# Supplementary Note: Sequence changes in a nanobody against a DUF892 family protein

## Starting design

The target is a DUF892 family protein from *Flavobacterium* sp., possibly one domain of a longer chain. The binder is a nanobody, numbered sequentially along the chain shown rather than by an antibody scheme. All structures and binding outcomes here are computed estimates; none has been measured.

Target sequence: MITTKNNQPNQNKTDNSFQKHIESKNCNAFLDELIDIYNSEKNLNVTLPEMIKNAHDTETEKALTTHLKFTQEHIKRLEDFFVSINQPVN

Starting binder sequence: QVQLVESGGGLVQPGGSLRLSCAASGIEPDILSAGWYRQAPGKQRELVARSISEGRPSYADSVKGRFTISRDNDKSTVYLQMNSLKPEDTAVYYCNILFWGPGSPFPERSWGQGTQVTVSS

This is the structural model for those sequences.
Amino acid sequence: MITTKNNQPNQNKTDNSFQKHIESKNCNAFLDELIDIYNSEKNLNVTLPEMIKNAHDTETEKALTTHLKFTQEHIKRLEDFFVSINQPVN
Amino acid sequence: QVQLVESGGGLVQPGGSLRLSCAASGIEPDILSAGWYRQAPGKQRELVARSISEGRPSYADSVKGRFTISRDNDKSTVYLQMNSLKPEDTAVYYCNILFWGPGSPFPERSWGQGTQVTVSS
Repeated sequence: MITTKNNQPNQNKTDNSFQKHIESKNCNAFLDELIDIYNSEKNLNVTLPEMIKNAHDTETEKALTTHLKFTQEHIKRLEDFFVSINQPVN
Repeated sequence: QVQLVESGGGLVQPGGSLRLSCAASGIEPDILSAGWYRQAPGKQRELVARSISEGRPSYADSVKGRFTISRDNDKSTVYLQMNSLKPEDTAVYYCNILFWGPGSPFPERSWGQGTQVTVSS
């Protein structure tokens, strides 16, 4: 009887499928979030090489180069993940 | 595992301001996305603000222009500056990160325990 919007009194064991319904809506939002991240990372992959070329000092160049490395790793991992769930983005 | 600790909630008058903080600790995570969600009594949890990588932050329509999300990756901290607060902003606010765990082939999500924000006249 605690903390659900439903007046259904059945307790914490009663509805794993109800919890999965709630989490399924969150799962769609989760996938949308990953797609937004993927698009952001793809854009950075295009812009970071130019920023590296224009860096005015070695510390900035190294930070940007490290950022590009992580960007490329994220793209690869996200593409692999999307393939694994049958939702390729390329 | 990554632990998230929220702070900065409290009681404030309408029109007031609060700044929420969310500090990540544990293994230093590779954070892909950070966000703030809120849940008012009797309502579903809703996204309030999200910050992804170097992308432009996004906000729920009800908070645009009043709330600002920011990140300090050096401190693994996410902030939510809340201005011009209204009674309808009263809720428990949760921070959330989406991150790559060490060696994980899947992104992972972690939630904070929540901090109460109460806006009352």

In the starting model, the three binding loops (CDRs) sit on a helical surface of the target. In CDR1, binder Asp30 hydrogen-bonds to target His74, Leu32 lies against the same histidine, and Ser33 hydrogen-bonds to Glu33. In CDR2, Arg50 forms salt bridges with Glu33 and Asp36, Ile52 rests on Asp36 and Ile37, and Ser53 hydrogen-bonds to Glu41. In CDR3, Leu98 meets Phe30, Glu33 and Leu34, Trp100 covers Arg77 and Leu78, Phe106 and Pro107 reach Phe81, and Arg109 pairs with Glu33.

Each candidate below is compared with the parent sequence, meaning the best design so far.

## 1. Ser104Gln

This CDR3 mutation replaces a small polar residue that only grazes target Arg77 with a longer polar one. It is predicted to be neutral, and the parent sequence keeps Ser104. Gln104 gains a hydrogen bond to Arg77, but through its backbone, so the new side chain may add little of its own.

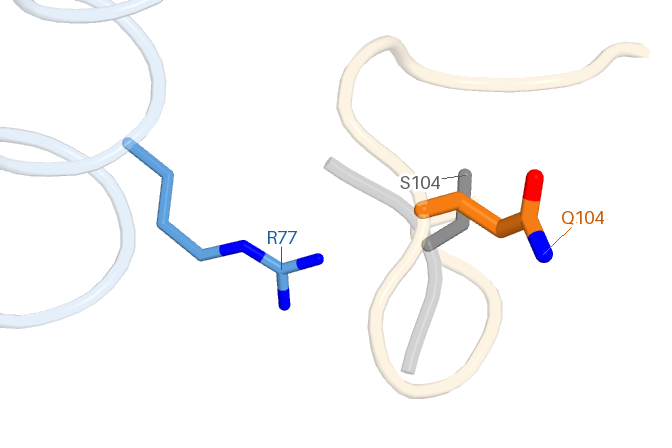
Close-up of Ser104Gln near target Arg77, with the old side chain in gray, the new one in orange and the target residue in blue. The close-ups each come from a single predicted structure, whose polar contacts are dashed; some don't hold up in repeat predictions, and the text doesn't count them.

## 2. Asp30Asn

Asp30, in CDR1, hydrogen-bonds to target His74 and rests against it. The mutation removes the negative charge while keeping a similar size. Predicted binding is unchanged, so Asp30 stays. Asn30 retains the hydrogen bond as the modelled pose shifts slightly elsewhere, which suggests that polarity matters more than charge here.

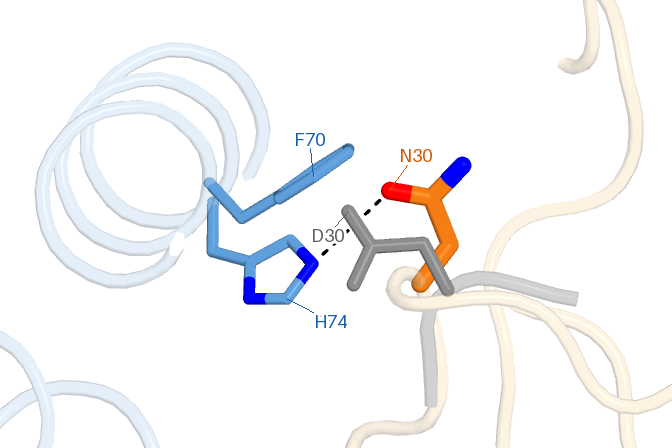
Close-up of Asp30Asn near target residues Phe70 and His74.

## 3. Leu32Tyr

Leu32, in CDR1, lies against target His74. The mutation substitutes a larger aromatic residue carrying a hydroxyl group. This candidate is disfavored by the calculation, and Leu32 remains in the parent sequence. The model finds no dependable placement for the variant, so new contacts cannot be read. The bulkier side chain may not suit the space that leucine fills.

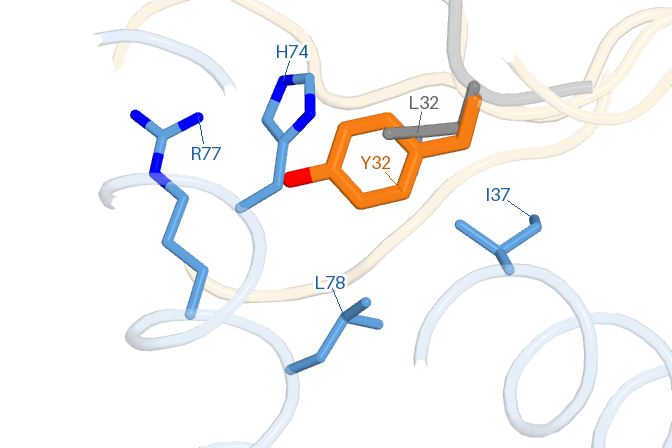
Leu32Tyr laid onto the earlier design's pose, with target residues Ile37, His74, Arg77 and Leu78.

## 4. Phe106Ile

Phe106, in CDR3, touches target Phe81. The mutation exchanges its aromatic ring for a smaller, branched nonpolar side chain. The calculation expects no real change, and Phe106 is retained. Ile106 still meets Phe81, while Leu98 loses its contact with Leu34 and Ser104 gains a backbone hydrogen bond to Arg77. An aromatic ring seems unnecessary for this contact.

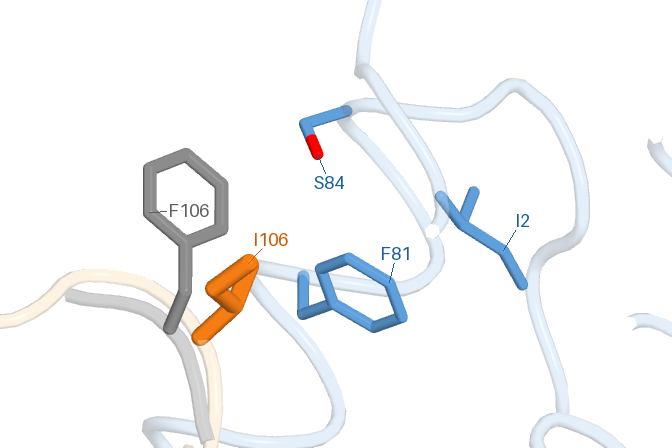
Close-up of Phe106Ile near target residues Ile2, Phe81 and Ser84.

## 5. Gly55Asp

Gly55, in CDR2, lies at the margin of the interface, just brushing target Ser40. The mutation adds an acidic side chain. It is predicted to be neutral, and the parent sequence is unchanged. Asp55 makes no lasting contact with the target, which probably explains the small effect.

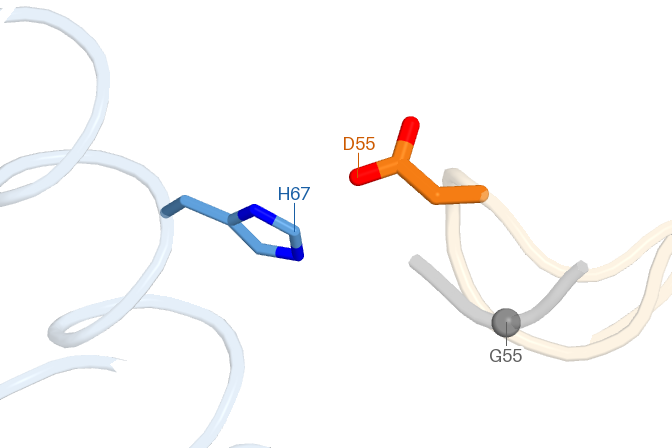
Close-up of Gly55Asp near target His67, with the old binder laid onto the new pose.

## 6. Asp30Glu and Arg109Pro

Two mutations arrive together. Asp30 hydrogen-bonds to target His74, and Glu30 would keep the charge on a longer side chain. Arg109, in CDR3, forms a salt bridge with target Glu33, which proline cannot make. The pair is expected to hurt binding, and neither mutation is carried forward. The predicted pose is too uncertain to compare contacts. Loss of the arginine's charge is a plausible contributor, but the two effects are not separated.

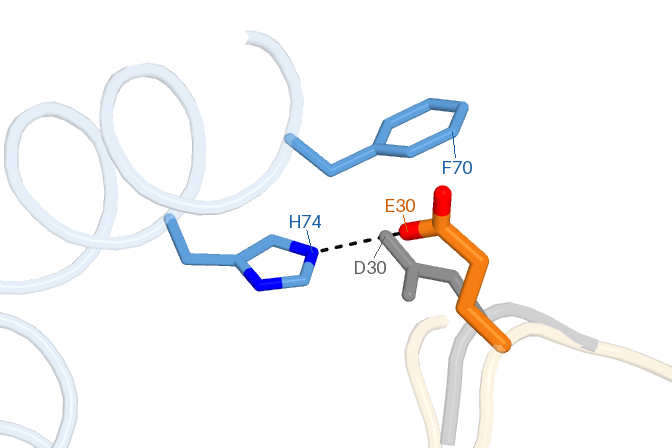
Close-up of Asp30Glu near target residues Phe70 and His74.

## 7. Ile52Arg and Leu98Phe

Ile52, in CDR2, rests on target Asp36 and Ile37, and becomes a long basic residue. Leu98, in CDR3, meets Phe30, Glu33 and Leu34, and becomes a larger aromatic one. Together they are predicted to be beneficial, and both enter the parent sequence. Arg52 forms a salt bridge with Glu33 and still touches Ile37; Phe98 keeps the old contacts and adds Ile37. Elsewhere, Glu28 pairs with Arg77, while Arg109 gives up its salt bridge with Glu33 and lies against Phe30. Added charge pairing and nonpolar contact may both help, though their shares are unknown.

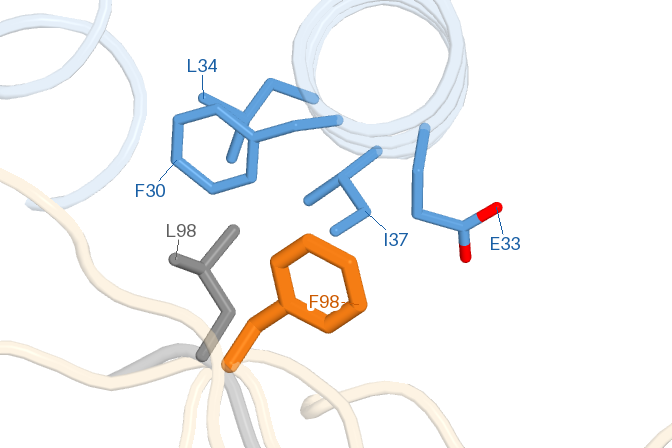
Close-up of Leu98Phe near target residues Phe30, Glu33, Leu34 and Ile37.

## 8. Glu28Asp and Trp100Leu

In the new parent sequence, Glu28 of CDR1 forms a salt bridge with target Arg77, and Trp100 of CDR3 covers Arg77 and Leu78. The mutations shorten the acid and replace the large aromatic with a smaller nonpolar residue. Predicted binding is reduced, and both original residues stay. Asp28 loses its partner, while Leu100 touches His74 and Arg77 instead. The shorter acid may simply fall short of Arg77, but this pair alone cannot show which mutation matters.

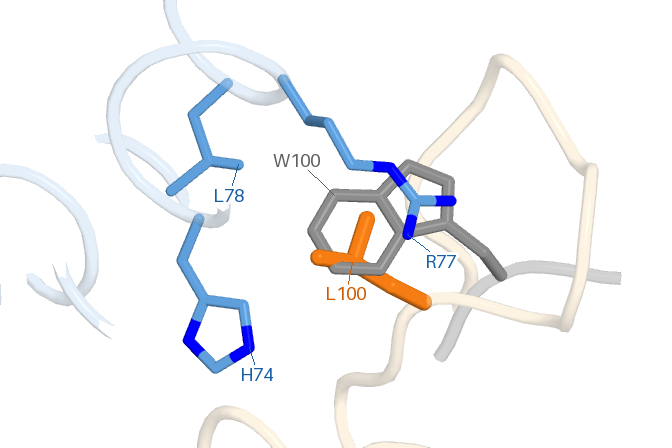
Close-up of Trp100Leu near target residues His74, Arg77 and Leu78.

## 9. Leu32Trp and Ser53Arg

Leu32 now lies against both Ile37 and His74 of the target, and Ser53 of CDR2 hydrogen-bonds to Glu41. The mutations introduce a much larger aromatic and a long basic residue. The combination is predicted to be strongly deleterious, and the parent sequence stands. No reliable pose emerges, so arginine's possible attraction to Glu41 cannot be judged. Crowding by either large side chain is possible.

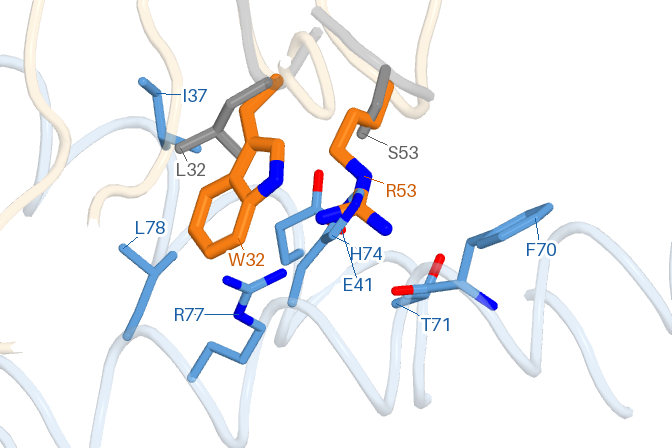
Leu32Trp and Ser53Arg laid onto the earlier design's pose, with target residues Ile37, Glu41, Phe70, Thr71, His74, Arg77 and Leu78.

## 10. Glu28Asp

Here the shortening of Glu28, which pairs with target Arg77, is tried alone. It is predicted to be neutral, and Glu28 is kept. Asp28 loses the salt bridge, but Asp30 forms one with Arg77; Tyr37 also gains a hydrogen bond to Glu33 as Arg52 loses its salt bridge there. Such exchanges may balance out. This mutation alone therefore does not account for the decline predicted for candidate 8.

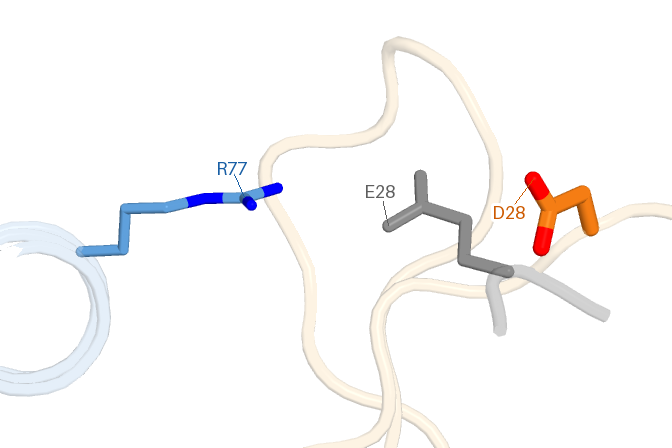
Close-up of Glu28Asp near target Arg77.

## 11. Arg52Asn and Pro107Ser

Arg52 pairs with target Glu33 and touches Ile37; Pro107, in CDR3, rests on Leu34 and Phe81. The mutations remove a positive charge and a rigid nonpolar ring. The calculation strongly disfavors the pair, and neither is adopted. With no trustworthy pose, the contacts cannot apportion the loss. Serine's freer backbone might loosen the loop.

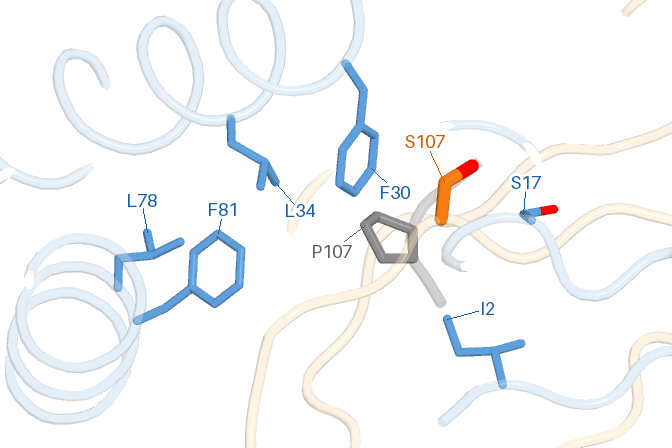
Close-up of Pro107Ser near target residues Ile2, Ser17, Phe30, Leu34, Leu78 and Phe81.

## 12. Arg50His and Pro107Glu

Arg50, in CDR2, forms a salt bridge with target Glu33, while Pro107 again rests on Leu34 and Phe81. Histidine is shorter and less reliably charged than arginine; glutamate is flexible and acidic. A large loss of binding is predicted, and the parent sequence remains. The interface is not confidently modelled. Weaker charge pairing and the loss of proline are both possible causes.

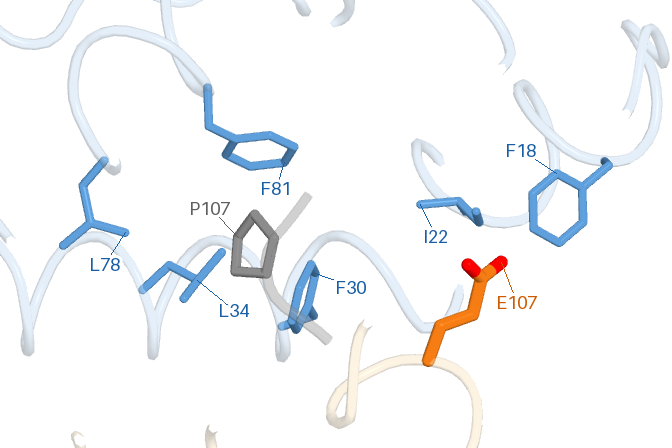
Pro107Glu laid onto the earlier design's pose, with target residues Phe18, Ile22, Phe30, Leu34, Leu78 and Phe81.

## 13. Glu54Asp and Pro107Lys

Glu54, in CDR2, rests on target Leu44 but sits near the like-charged Glu41. It is shortened to aspartate, while Pro107, on Leu34 and Phe81, becomes a long basic residue. Together they are expected to hurt binding badly, so both are dropped. The resulting arrangement is unresolved in the model. Replacing the rigid proline may again be costly, but the role of Glu54Asp stays open.

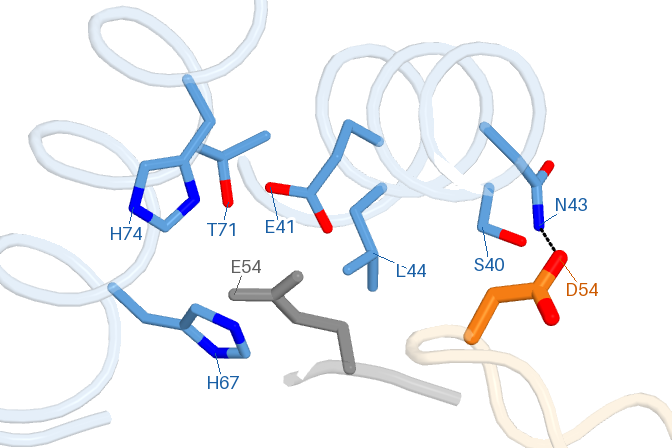
Close-up of Glu54Asp near target residues Ser40, Glu41, Asn43, Leu44, His67, Thr71 and His74.

## 14. Glu108Leu

Glu108, in CDR3, has only slight contact with target Phe30. The mutation replaces its acidic side chain with a nonpolar one. It is predicted to be deleterious, and Glu108 is retained. Leu108 makes the same slight contact, so the modelled interface does not explain the decline.

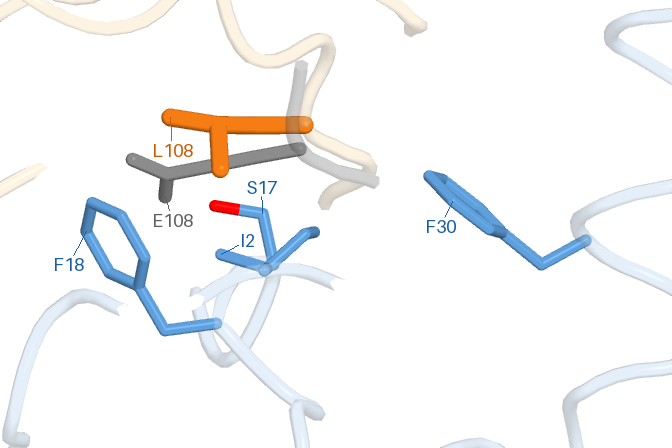
Close-up of Glu108Leu near target residues Ile2, Ser17, Phe18 and Phe30, with the old binder laid onto the new pose.

## 15. Leu32Ile

Leu32 lies against target Ile37 and His74. This mutation keeps the side chain nonpolar and similar in size, changing mainly where it branches. Predicted binding is nonetheless greatly reduced, and leucine stays. The model does not settle on a clear pose. The site may depend on side-chain shape as well as nonpolar character.

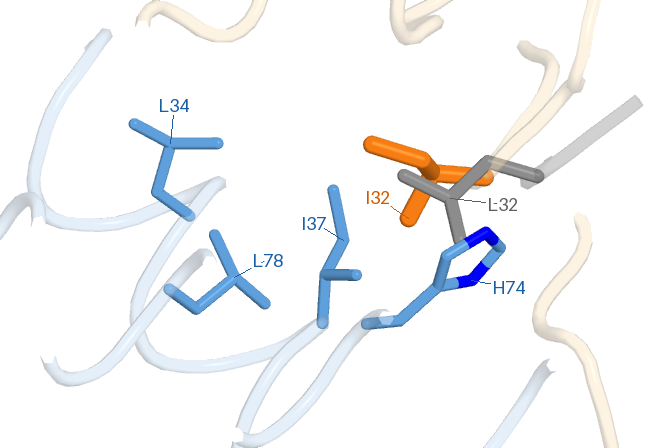
Close-up of Leu32Ile near target residues Leu34, Ile37, His74 and Leu78.

## 16. Pro107Met

Pro107, resting on target Leu34 and Phe81, is replaced alone by a flexible nonpolar residue. This is strongly disfavored by the calculation, and Pro107 is kept. Again the pose is unreliable. Since methionine is also nonpolar, greasiness alone appears insufficient; proline's rigidity may be what counts.

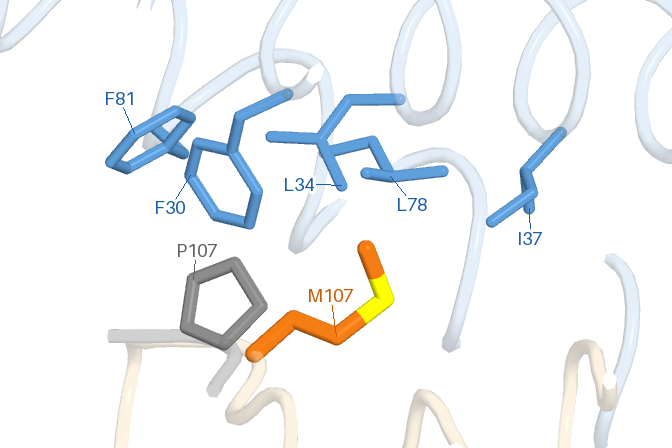
Close-up of Pro107Met near target residues Phe30, Leu34, Ile37, Leu78 and Phe81.

## 17. Arg52Ile and Phe106Ser

Arg52 pairs with target Glu33 and touches Ile37, while Phe106 meets Phe81. The mutations restore the starting isoleucine and put a small polar residue at position 106. Overall, predicted binding is unchanged, and the parent sequence keeps Arg52 and Phe106. Ile52 touches Ile37 and Glu41, and Ser106 still reaches Phe81. Salt bridges from Glu28 and Arg50 disappear, but Asp30 pairs with Arg77 and Tyr37 hydrogen-bonds to Glu33. These replacements may offset the losses.

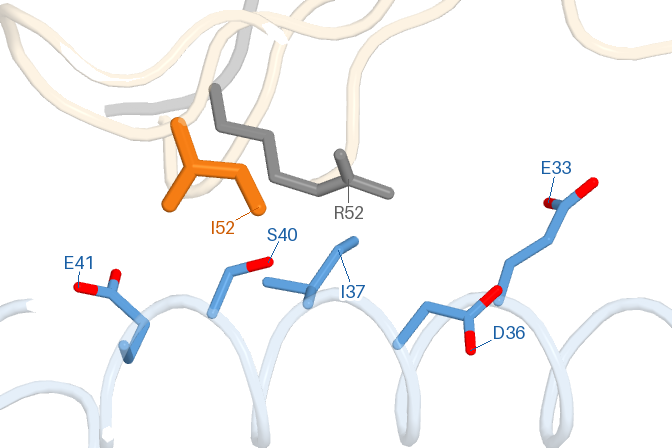
Close-up of Arg52Ile near target residues Glu33, Asp36, Ile37, Ser40 and Glu41.

## 18. Ser53Asn and Trp100Leu

Ser53 hydrogen-bonds to target Glu41, and asparagine offers a longer polar side chain. Trp100 covers Arg77 and Leu78, and is again replaced by leucine. Together the mutations are predicted to be strongly beneficial, and both join the parent sequence. Asn53 keeps the bond to Glu41, and Leu100 touches His74 and Arg77. As the pose shifts, Arg52 reaches Asp36 and Ser40, and Glu54 gains a backbone hydrogen bond to Ser40, though Glu28 loses Arg77. The smaller leucine may permit a closer fit, but the gain belongs to the pair.

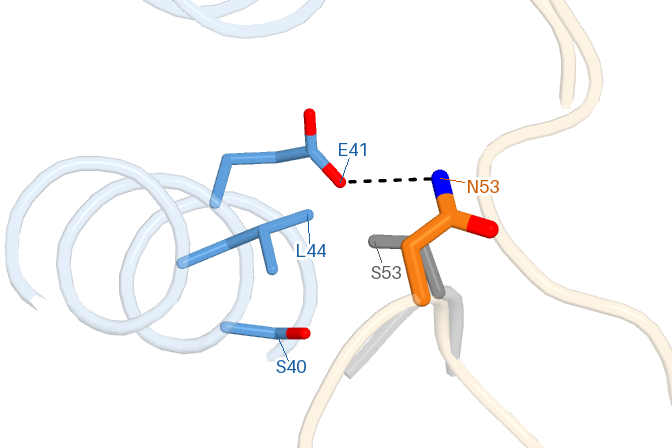
Close-up of Ser53Asn near target residues Ser40, Glu41 and Leu44, with the old binder laid onto the new pose.

## 19. Phe106Pro

Phe106 touches target Phe81, and the mutation replaces it with a compact, rigid residue beside Pro107. It is predicted to be beneficial and is carried forward. Pro106 still meets Phe81, while Gly103 and Pro105 gain backbone hydrogen bonds to Arg77 and Ser104 loses its own. A stiffer loop may favor this arrangement.

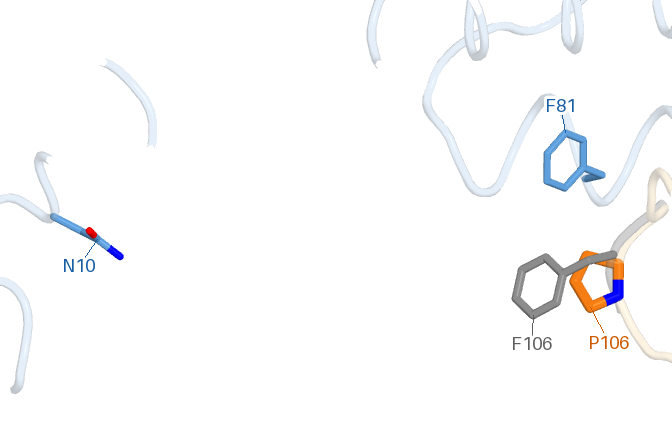
Close-up of Phe106Pro near target residues Asn10 and Phe81.

## Best design and what the target favors

The last candidate is the overall best, with a large predicted improvement over the start. It carries Ile52Arg, Ser53Asn, Leu98Phe, Trp100Leu and Phe106Pro.

Best binder sequence: QVQLVESGGGLVQPGGSLRLSCAASGIEPDILSAGWYRQAPGKQRELVARSRNEGRPSYADSVKGRFTISRDNDKSTVYLQMNSLKPEDTAVYYCNIFFLGPGSPPPERSWGQGTQVTVSS

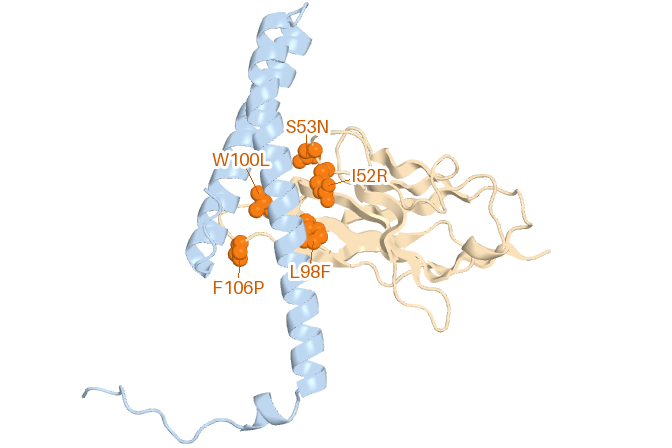
The whole final complex, with the target in pale blue, the binder in pale orange and the side chains that differ from the start as orange spheres.

The predictions favor a binder that combines nonpolar contacts with charge pairing across this helical surface. Position 32 wants leucine against target Ile37 and His74: tyrosine and isoleucine each fail alone, and tryptophan fails in a pair. Position 107 wants proline against Leu34, Leu78 and Phe81. Methionine fails alone, and serine, glutamate and lysine fail in pairs.

At position 98, a large aromatic suits the pocket-side residues Phe30, Leu34 and Ile37, though its benefit is known only alongside Ile52Arg. Basic residues at 50 and 52 match the acidic Glu33 and Asp36, yet isoleucine at 52 is tolerated in one pairing, so that arginine is not strictly required. A polar residue at 53 can bond to Glu41; asparagine is favored together with Leu100, whose own effect depends on its companions.

Position 106 is forgiving, with proline favored. Position 30 accepts aspartate or asparagine near His74, and changes at 28, 55 and 104 matter little when made alone. The clearest things to avoid are replacing Leu32 or Pro107 and, for reasons the contacts do not show, putting leucine at position 108.